# Nanobody substitutions against a MerR family regulator

The target is a MerR HTH family regulatory protein from Streptomyces sp. WMMB 322.

Target sequence: MTPMELVEIGEAARRVGVATSALRSYQERSIVTPAARHGGRRIYGPRELQMPAFVQFMRHLGLSPEDTRAVLQDSGDRWRQTVNENRHRAE

Starting nanobody, numbered sequentially: QVQLQESGGGLVQAGGSLRLSCAASGTISSNSIMGWYRQAPGKEREFVAAIDTDGFTRYADSVKGRFTISRDNAKNTVYLQMNSLKPEDTAVYYCAVLVTDPRRGDSDVYWGQGTQVTVSS

Backbone model:
Amino acid sequence: MTPMELVEIGEAARRVGVATSALRSYQERSIVTPAARHGGRRIYGPRELQMPAFVQFMRHLGLSPEDTRAVLQDSGDRWRQTVNENRHRAE
Amino acid sequence: QVQLQESGGGLVQAGGSLRLSCAASGTISSNSIMGWYRQAPGKEREFVAAIDTDGFTRYADSVKGRFTISRDNAKNTVYLQMNSLKPEDTAVYYCAVLVTDPRRGDSDVYWGQGTQVTVSS
């Protein structure tokens, strides 16, 4: 059983709870970046779906995706920056 | 489906601390988000903090450095440690959980009835 679950955009959208077109729109807005492309198809792991999940959480609080992105960017991508900085230091 | 029970609210002096807890019952997906929002009288609800199952967090700018969110996945419980409280933190605090239904391909948020936090000057 694979500990990392890489899935294509259809399954990724189901896991986030959105239509496939919405997840594609999130990618166009830089809310998500695929982990890789395989045969021209986007693939996603749990790490790539973190921000979309936070966006969905905040949409249910009444924020549009644009407003949600603005709020998350004002907080900075500090969670993302912290993870990257820790990875750098561990090398 | 998912029932949420908040606790830990109360009255505290400015500069004081409180710790909120929220236990979720029912099935929570592996991609769940647990978190808090608050609403003061006459104001819109405001995002406070959220945490995913892997421990990654997001905070509103107004609480960064003062509030810490954490979660115990085994107990399906989320905590909000609130330090350096200010009168403007006075609000009803609601726990919320985003749950994804893979069979329906959608998600929904469940939230509790709220707990009052009052910070006196």

All structures and effects here come from computer prediction, and none has been confirmed by experiment.

## Threonine in place of Asp52

The binder's Asp52, in CDR2, rests against target Phe54. How does an uncharged threonine compare with the reference, the best design so far?

The substitution is predicted to be neutral, and the starting design remains the reference. Threonine keeps the Phe54 contact, and binder Arg58 gains one with target Asp74. The charge at position 52 seems dispensable.

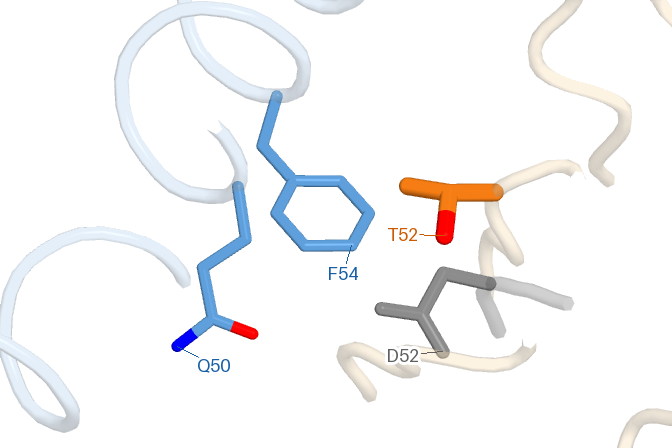
Threonine (orange, new) in place of Asp52 (gray, old), with target Gln50 and Phe54 (blue). Throughout, dashed lines are the polar contacts of just the one model drawn; some don't hold up in repeat predictions, and the text doesn't count them.

## Valine in place of Ile33

In CDR1, the binder's Ile33 sits against target Ala53, Phe54 and Phe57. What happens when it is one carbon shorter?

Predicted affinity decreases, and the candidate is dropped. No reliable binding pose emerges, so the cause is uncertain, though this particular design may need isoleucine's reach.

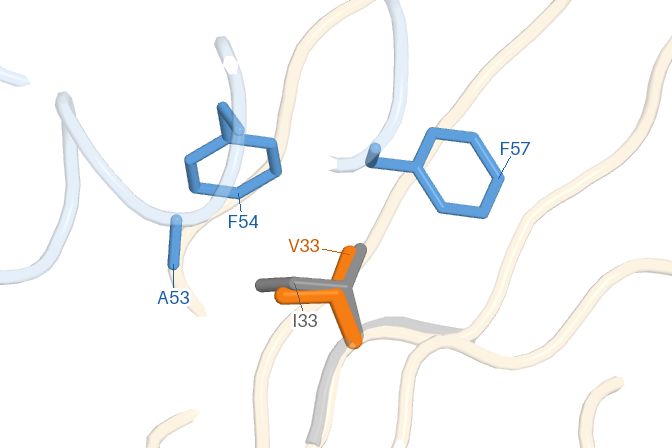
Valine in place of Ile33, overlaid on the reference pose by target Ala53, Phe54 and Phe57.

## Threonine in place of Asp106, glutamate in place of Asp108

In the binder's CDR3, Asp106 grazes target Gly17, while Asp108 has no lasting contact. Do these peripheral positions matter?

The pair is predicted to be deleterious and is discarded. The candidate cannot be placed with confidence, and the sparse original contacts do not explain why.

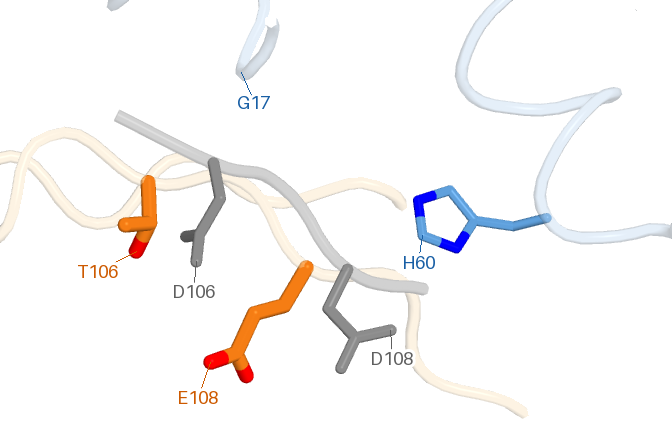
Threonine and glutamate in place of Asp106 and Asp108, overlaid on the reference pose by target Gly17 and His60.

## Leucine in place of Gly35, proline in place of Arg58, threonine in place of Ser107

The binder's Gly35 brushes target Phe57, and its Ser107 skims target Val16, Gly17, Gln56 and His60. Its Arg58 lies against target Phe54, Leu72 and Trp79, hydrogen-bonding to the Leu72 backbone. How does changing all three fare?

Predicted affinity decreases, so the reference stands. No dependable pose is found. Leucine may not fit where glycine had no side chain, but the substitutions cannot be judged separately.

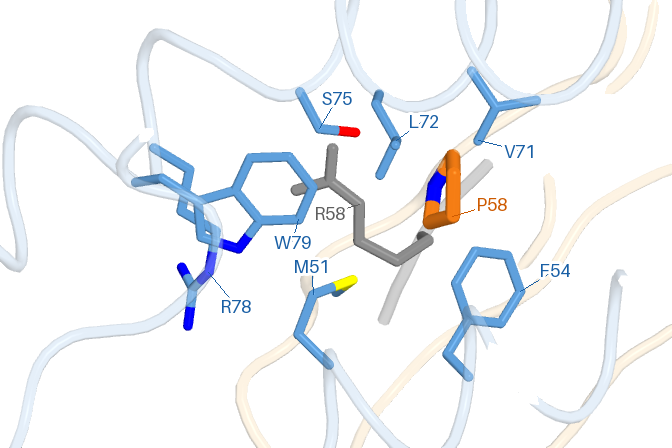
Proline in place of Arg58, with target residues including Phe54, Leu72 and Trp79.

## Serine in place of Thr53, proline in place of Arg58

The binder's Thr53, in CDR2, makes no regular contact, while its Arg58 reaches target Phe54, Leu72 and Trp79. What does this pairing do?

It is predicted to be beneficial and becomes the reference. Ser53 stays out of contact, and Pro58 keeps Phe54 and Leu72 but gives up Trp79 and the hydrogen bond. The pose shifts: binder Asp52 now hydrogen-bonds to target Gln50, and binder Phe56 meets target Ser75. This reseating of CDR2 may explain the gain, though neither substitution can claim it alone.

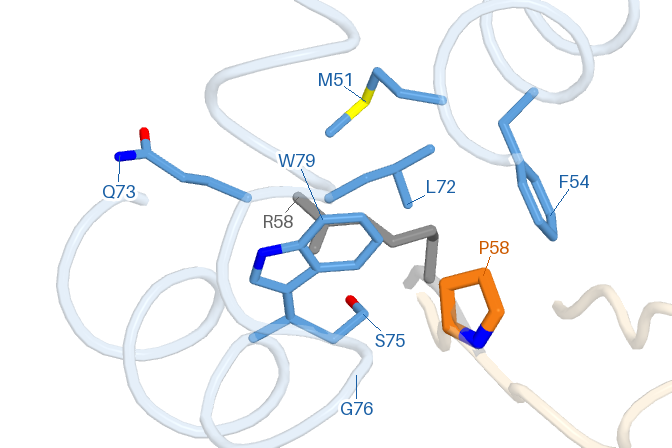
Proline in place of Arg58, with target residues including Phe54, Leu72, Ser75 and Trp79.

## Glycine in place of Asn31, phenylalanine in place of Leu98, leucine in place of Gly105

The binder's Asn31 has no persistent contact, its Leu98 presses on target Gln56 and Phe57, and its Gly105 grazes target Arg14, Gly17 and Val18. What follows from a more flexible CDR1 and a bulkier CDR3?

Predicted affinity decreases sharply, and the candidate is rejected. It has no reliable pose. Crowding by either larger side chain is plausible, as is a change in loop shape.

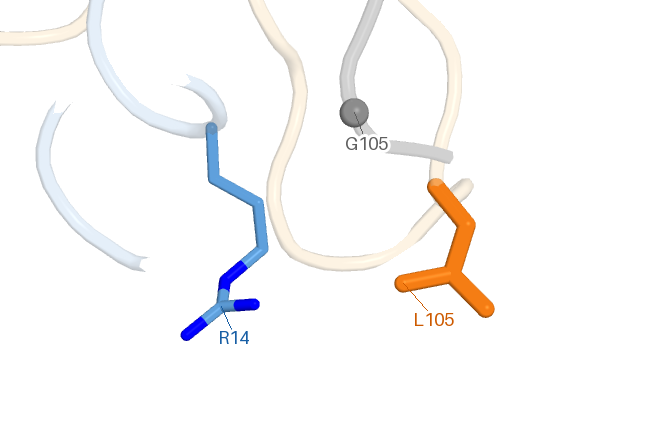
Leucine in place of Gly105, overlaid on the reference pose by target Arg14.

## Valine in place of Ile33, leucine in place of Asp54, leucine in place of Val109

The binder's Ile33 touches target Ala53, Phe54 and Phe57, its Asp54 has no stable contact, and its Val109, in CDR3, meets target Phe57 and His60. How does this combination compare?

Predicted affinity increases, and all three substitutions carry forward. Val33 keeps isoleucine's partners, Leu54 settles against target Gln50, and Leu109 extends to target Leu61. Binder Phe47 gains target Phe57 and Leu63, while binder Phe56 trades target Gln50 for Met51.

The leucines plausibly help by burying more nonpolar surface. Val33 was predicted to be deleterious alone in the starting design, so it is either outweighed here or better suited to the shifted pose.

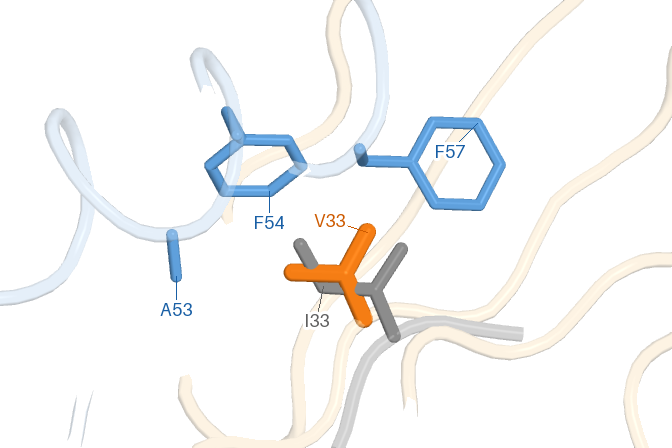
Valine in place of Ile33, with target Ala53, Phe54 and Phe57.

## Threonine in place of Asp52

The binder's Asp52 now hydrogen-bonds to target Gln50 as well as touching target Phe54. What does threonine do in this setting?

This time it is predicted to be beneficial, giving a new reference. Thr52 keeps the hydrogen bond and leaves Phe54. Binder Ser53 also bonds to Gln50, and binder Leu54 reaches target Arg47. Binder Phe47 takes over from Val33 on Phe54 but loses target Leu61 and Leu63.

A hydroxyl can hydrogen-bond without the cost of burying a charge, which may matter more now that CDR2 sits against Gln50.

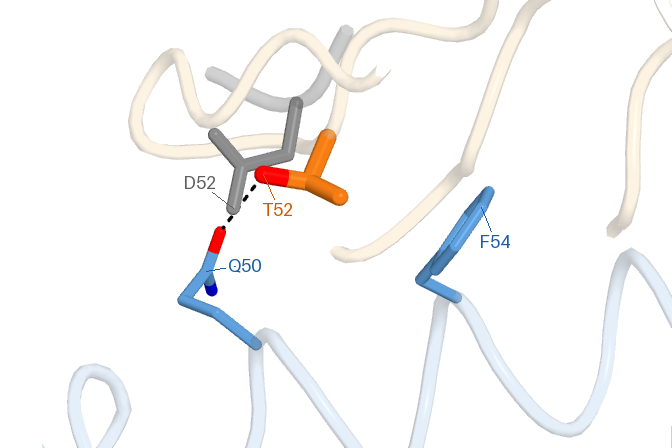
Threonine in place of Asp52, with target Gln50 and Phe54.

## Lysine in place of Asp108

The binder's Asp108 only brushes target His60. What does reversing its charge do?

Predicted affinity increases, and lysine joins the reference. Lys108 itself has no consistent contact. Far away, binder Phe56 gains target Ser75, Gly76 and Trp79, while binder Pro58, Thr100 and Ser107 lose interactions with target Leu72, Arg15 and His60, respectively. The effect appears indirect, and the local contacts do not account for it.

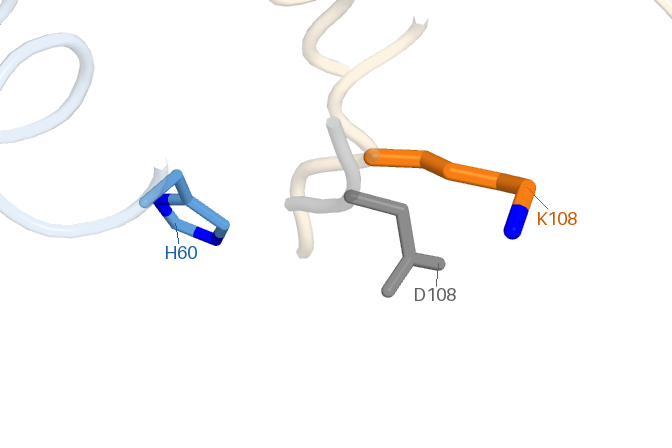
Lysine in place of Asp108, with target His60.

## Threonine in place of Asp106, glutamine in place of Ser107

The binder's Asp106 skims target Gly17, and its Ser107 lightly touches target Val16, Gly17 and His60. How does this reworked stretch of CDR3 fare?

The pair is predicted to be neutral and is not kept. Thr106 has no regular partner. Gln107 hydrogen-bonds to the Val16 backbone and to target Gln56 and His60, but binder Thr100 loses Val16. The new bonds may merely replace bonds to water.

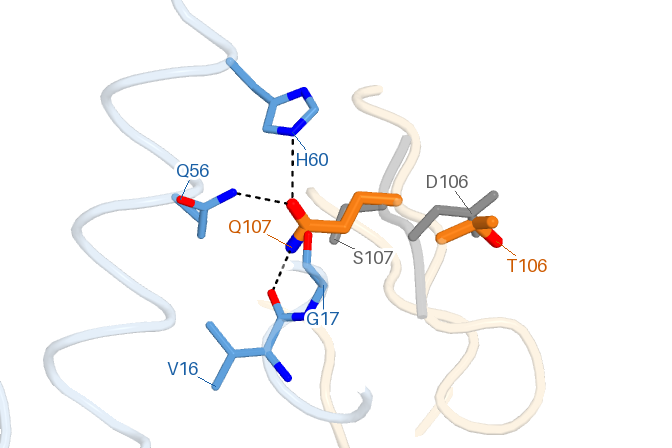
Threonine and glutamine in place of Asp106 and Ser107, with target Val16, Gly17, Gln56 and His60.

## Lysine in place of Ser53

The binder's Ser53 hydrogen-bonds to target Gln50 through both side chain and backbone. What does a long, charged residue do here?

It is predicted to be deleterious, so serine stays. Lys53 makes no steady contact, and binder Leu54 loses its own backbone bond to Gln50. Binder Phe56 leaves target Leu72 and Ser75. Although binder Ser107 regains a bond to target His60, that apparently cannot offset the disrupted CDR2 network.

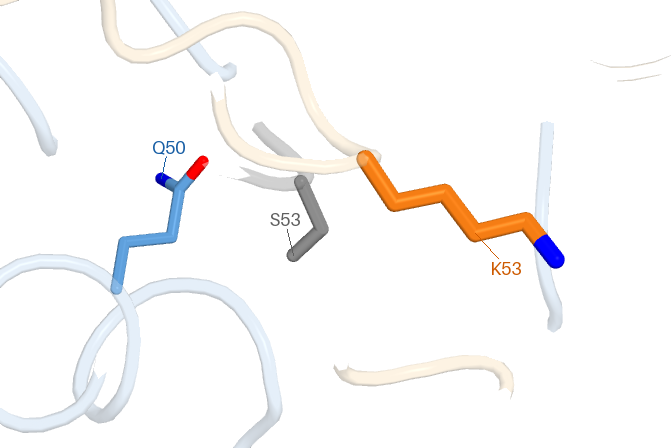
Lysine in place of Ser53, with target Gln50.

## Aspartate in place of Val99, glutamine in place of Ser107

The binder's Val99, in CDR3, has no lasting contact, and its Ser107 grazes target Val16, Gly17 and His60. What do an added charge and a longer polar side chain bring?

Predicted affinity is essentially unchanged, as is the reference. Asp99 stays off the target, and Gln107 forms the same hydrogen bonds as before. Binder Thr100, Pro102 and Leu109 lose target Val16, Arg15 and Phe57, respectively, so gains and losses may cancel.

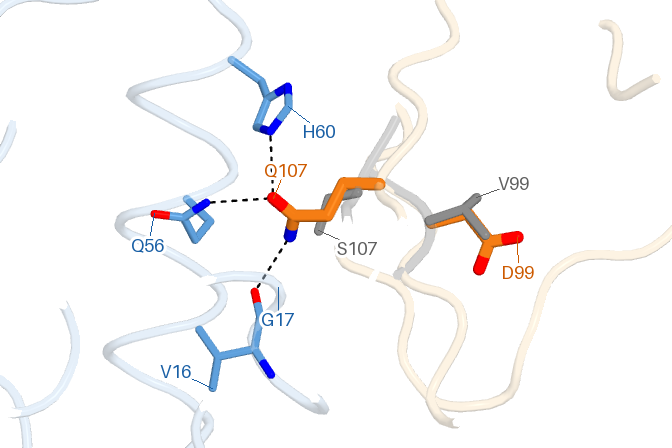
Aspartate and glutamine in place of Val99 and Ser107, with target Val16, Gly17, Gln56 and His60.

## Glutamine in place of Ser107

The binder's Ser107 makes only glancing contact with target Val16, Gly17 and His60. What does glutamine do alone?

Again the effect is predicted to be neutral, and serine remains. Gln107 bonds to target Val16, Gln56 and His60, while binder Thr100 and Pro102 lose target Val16 and Arg15. Glutamine seems to exchange one set of CDR3 contacts for another of similar worth.

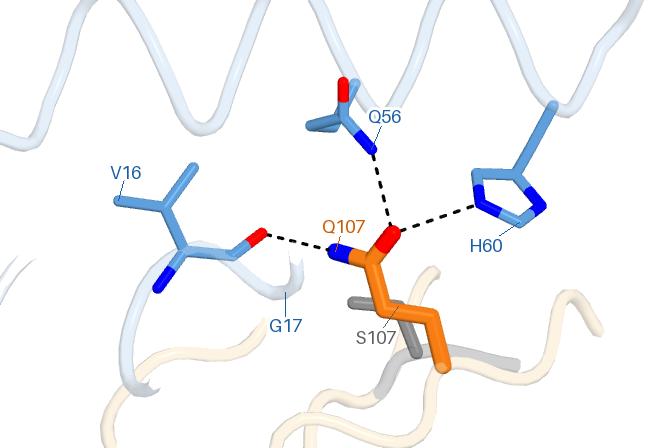
Glutamine in place of Ser107, with target Val16, Gly17, Gln56 and His60.

## Arginine in place of Gly35

The binder's Gly35 lies just within reach of target Phe57. How does arginine fare there?

Predicted affinity decreases steeply, and glycine is retained. As with the candidate carrying Leu35, no credible pose results. Both outcomes suggest that the absence of a side chain leaves room for the Phe57 ring.

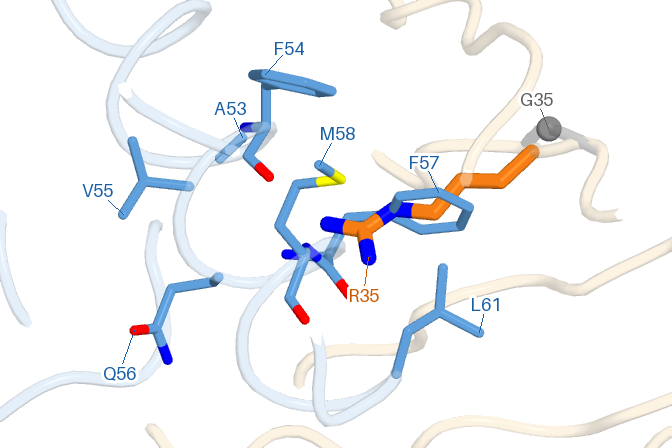
Arginine in place of Gly35, overlaid on the reference pose by target residues including Phe54, Phe57 and Leu61.

## Valine in place of Leu54, valine in place of Leu98

The binder's Leu54 covers target Met4, Pro46, Arg47 and Gln50, with a backbone bond to Gln50. Its Leu98 meets target Gln56, Phe57 and His60. What does shortening both do?

The pair is predicted to be strongly deleterious and is discarded. Val54 retains only packing with Pro46 and Gln50, and Val98 loses Gln56. Binder Ser53 loses its Gln50 bonds and binder Phe56 leaves target Gly76, although binder Thr100 and Ser107 gain bonds to target Arg15 and His60. Leucine's reach probably matters at one or both positions.

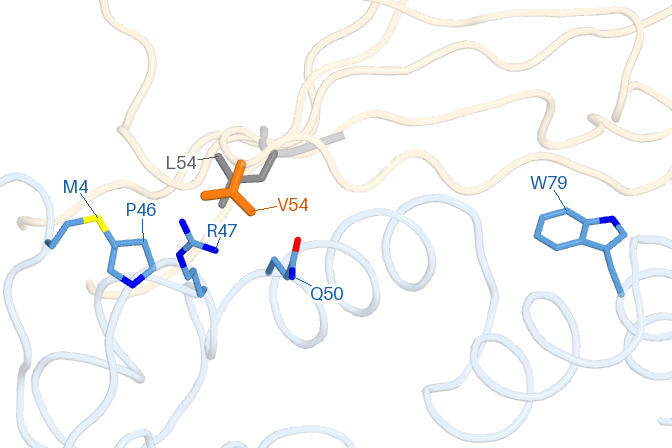
Valine in place of Leu54, with target Met4, Pro46, Arg47, Gln50 and Trp79.

## Threonine in place of Ser107, phenylalanine in place of Leu109

The binder's Ser107 skims target Val16, Gly17 and His60, and its Leu109 lies against target Phe57, His60 and Leu61. What does extra bulk do?

Predicted affinity decreases, leaving the reference in place. Both new residues keep the old partners. Binder Phe47 gains Leu61, but binder Phe56 loses target Gln50, Ser75 and Gly76. The added bulk may tilt the binder and loosen CDR2.

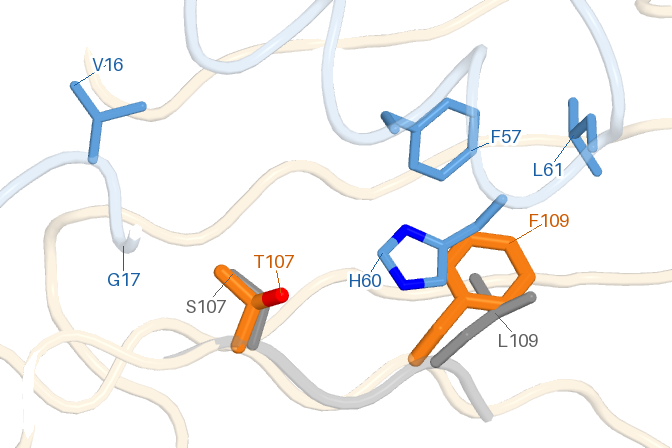
Threonine and phenylalanine in place of Ser107 and Leu109, with target Val16, Gly17, Phe57, His60 and Leu61.

## Glutamine in place of Asn31, isoleucine in place of Val33

The binder's Asn31 now brushes target Arg15, and its Val33 touches target Ala53 and Phe57. What comes of lengthening each by a carbon?

The candidate is predicted to be markedly deleterious and is set aside. Gln31 has no stable contact, Ile33 swaps Ala53 for target Phe54, and binder Phe56 loses target Met51, Phe54 and Ser75. Isoleucine suited the starting design but may crowd this one, though Gln31 could equally be responsible.

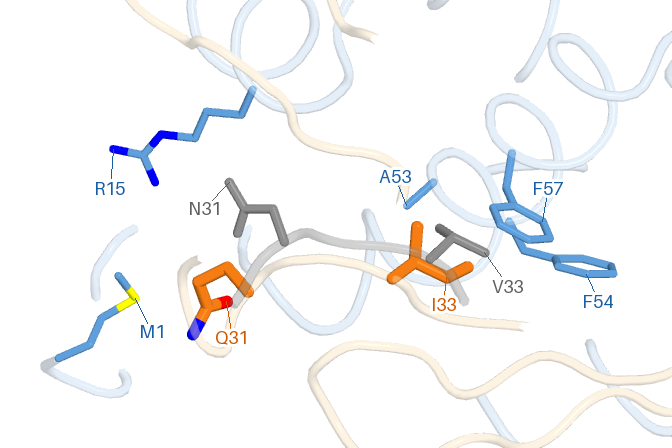
Glutamine and isoleucine in place of Asn31 and Val33, with target Met1, Arg15, Ala53, Phe54 and Phe57.

## Valine in place of Ala96

At the base of CDR3, the binder's Ala96 touches target Phe57. How does a larger nonpolar residue compare?

Predicted affinity decreases, so alanine stays. Val96 and binder Trp111 gain target Leu61, and binder Pro58 regains target Leu72. However, binder Arg45 loses its bond to the Leu61 backbone, binder Phe47 leaves Phe57, and binder Phe56 leaves target Gln50. Valine probably overfills a snug site.

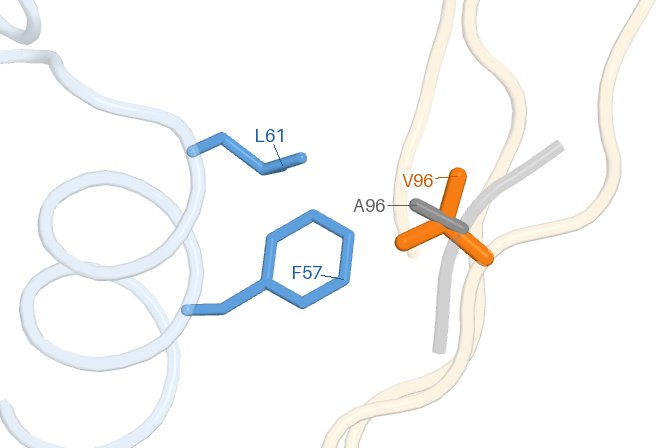
Valine in place of Ala96, with target Phe57 and Leu61.

## The best design

The best design is the reference established by lysine in place of Asp108. It also carries Val33, Thr52, Ser53, Leu54, Pro58 and Leu109. Its interface is modelled with confidence, and its predicted affinity is far above the starting design's.

Final sequence: QVQLQESGGGLVQAGGSLRLSCAASGTISSNSVMGWYRQAPGKEREFVAAITSLGFTPYADSVKGRFTISRDNAKNTVYLQMNSLKPEDTAVYYCAVLVTDPRRGDSKLYWGQGTQVTVSS

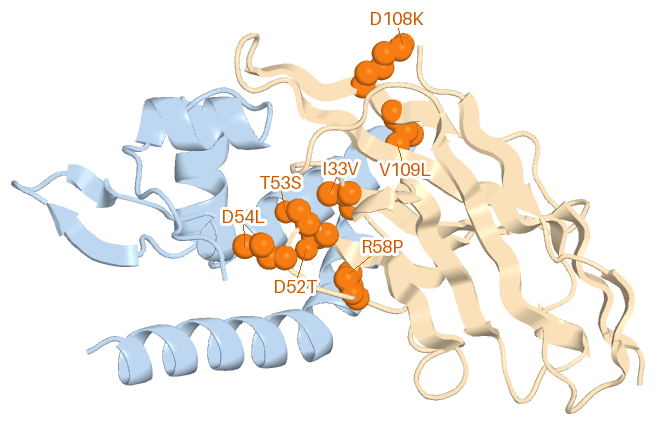
The final complex, with the target pale blue, the binder pale orange and the substituted side chains as orange spheres.

## What this target wants from a binder

The predictions favor a close-fitting nonpolar surface around target Phe54, Phe57 and Leu61. In the binder, framework Tyr37 and Phe47 supply rings, Leu98 and Leu109 supply reach, and Val33, Gly35, Ala50 and Ala96 leave room. Binder Arg45 adds a hydrogen bond to the Leu61 backbone.

At target Gln50, they favor small hydroxyl residues at binder positions 52 and 53, followed by a leucine that extends toward target Met4, Pro46 and Arg47. Binder Phe56, near Pro58, should stay seated among target Met51, Leu72, Ser75, Gly76 and Trp79, since its contacts erode in every deleterious candidate with a reliable pose. Lysine is preferred at binder position 108, for unclear reasons.

The predictions argue against a large side chain at binder position 35, extra bulk at 96, lysine at 53, and shortening Leu54 and Leu98 together. Extra hydrogen bonds from position 107 bring no predicted gain. These preferences depend on context, as threonine at 52 shows by becoming favorable only after the surrounding interface changes.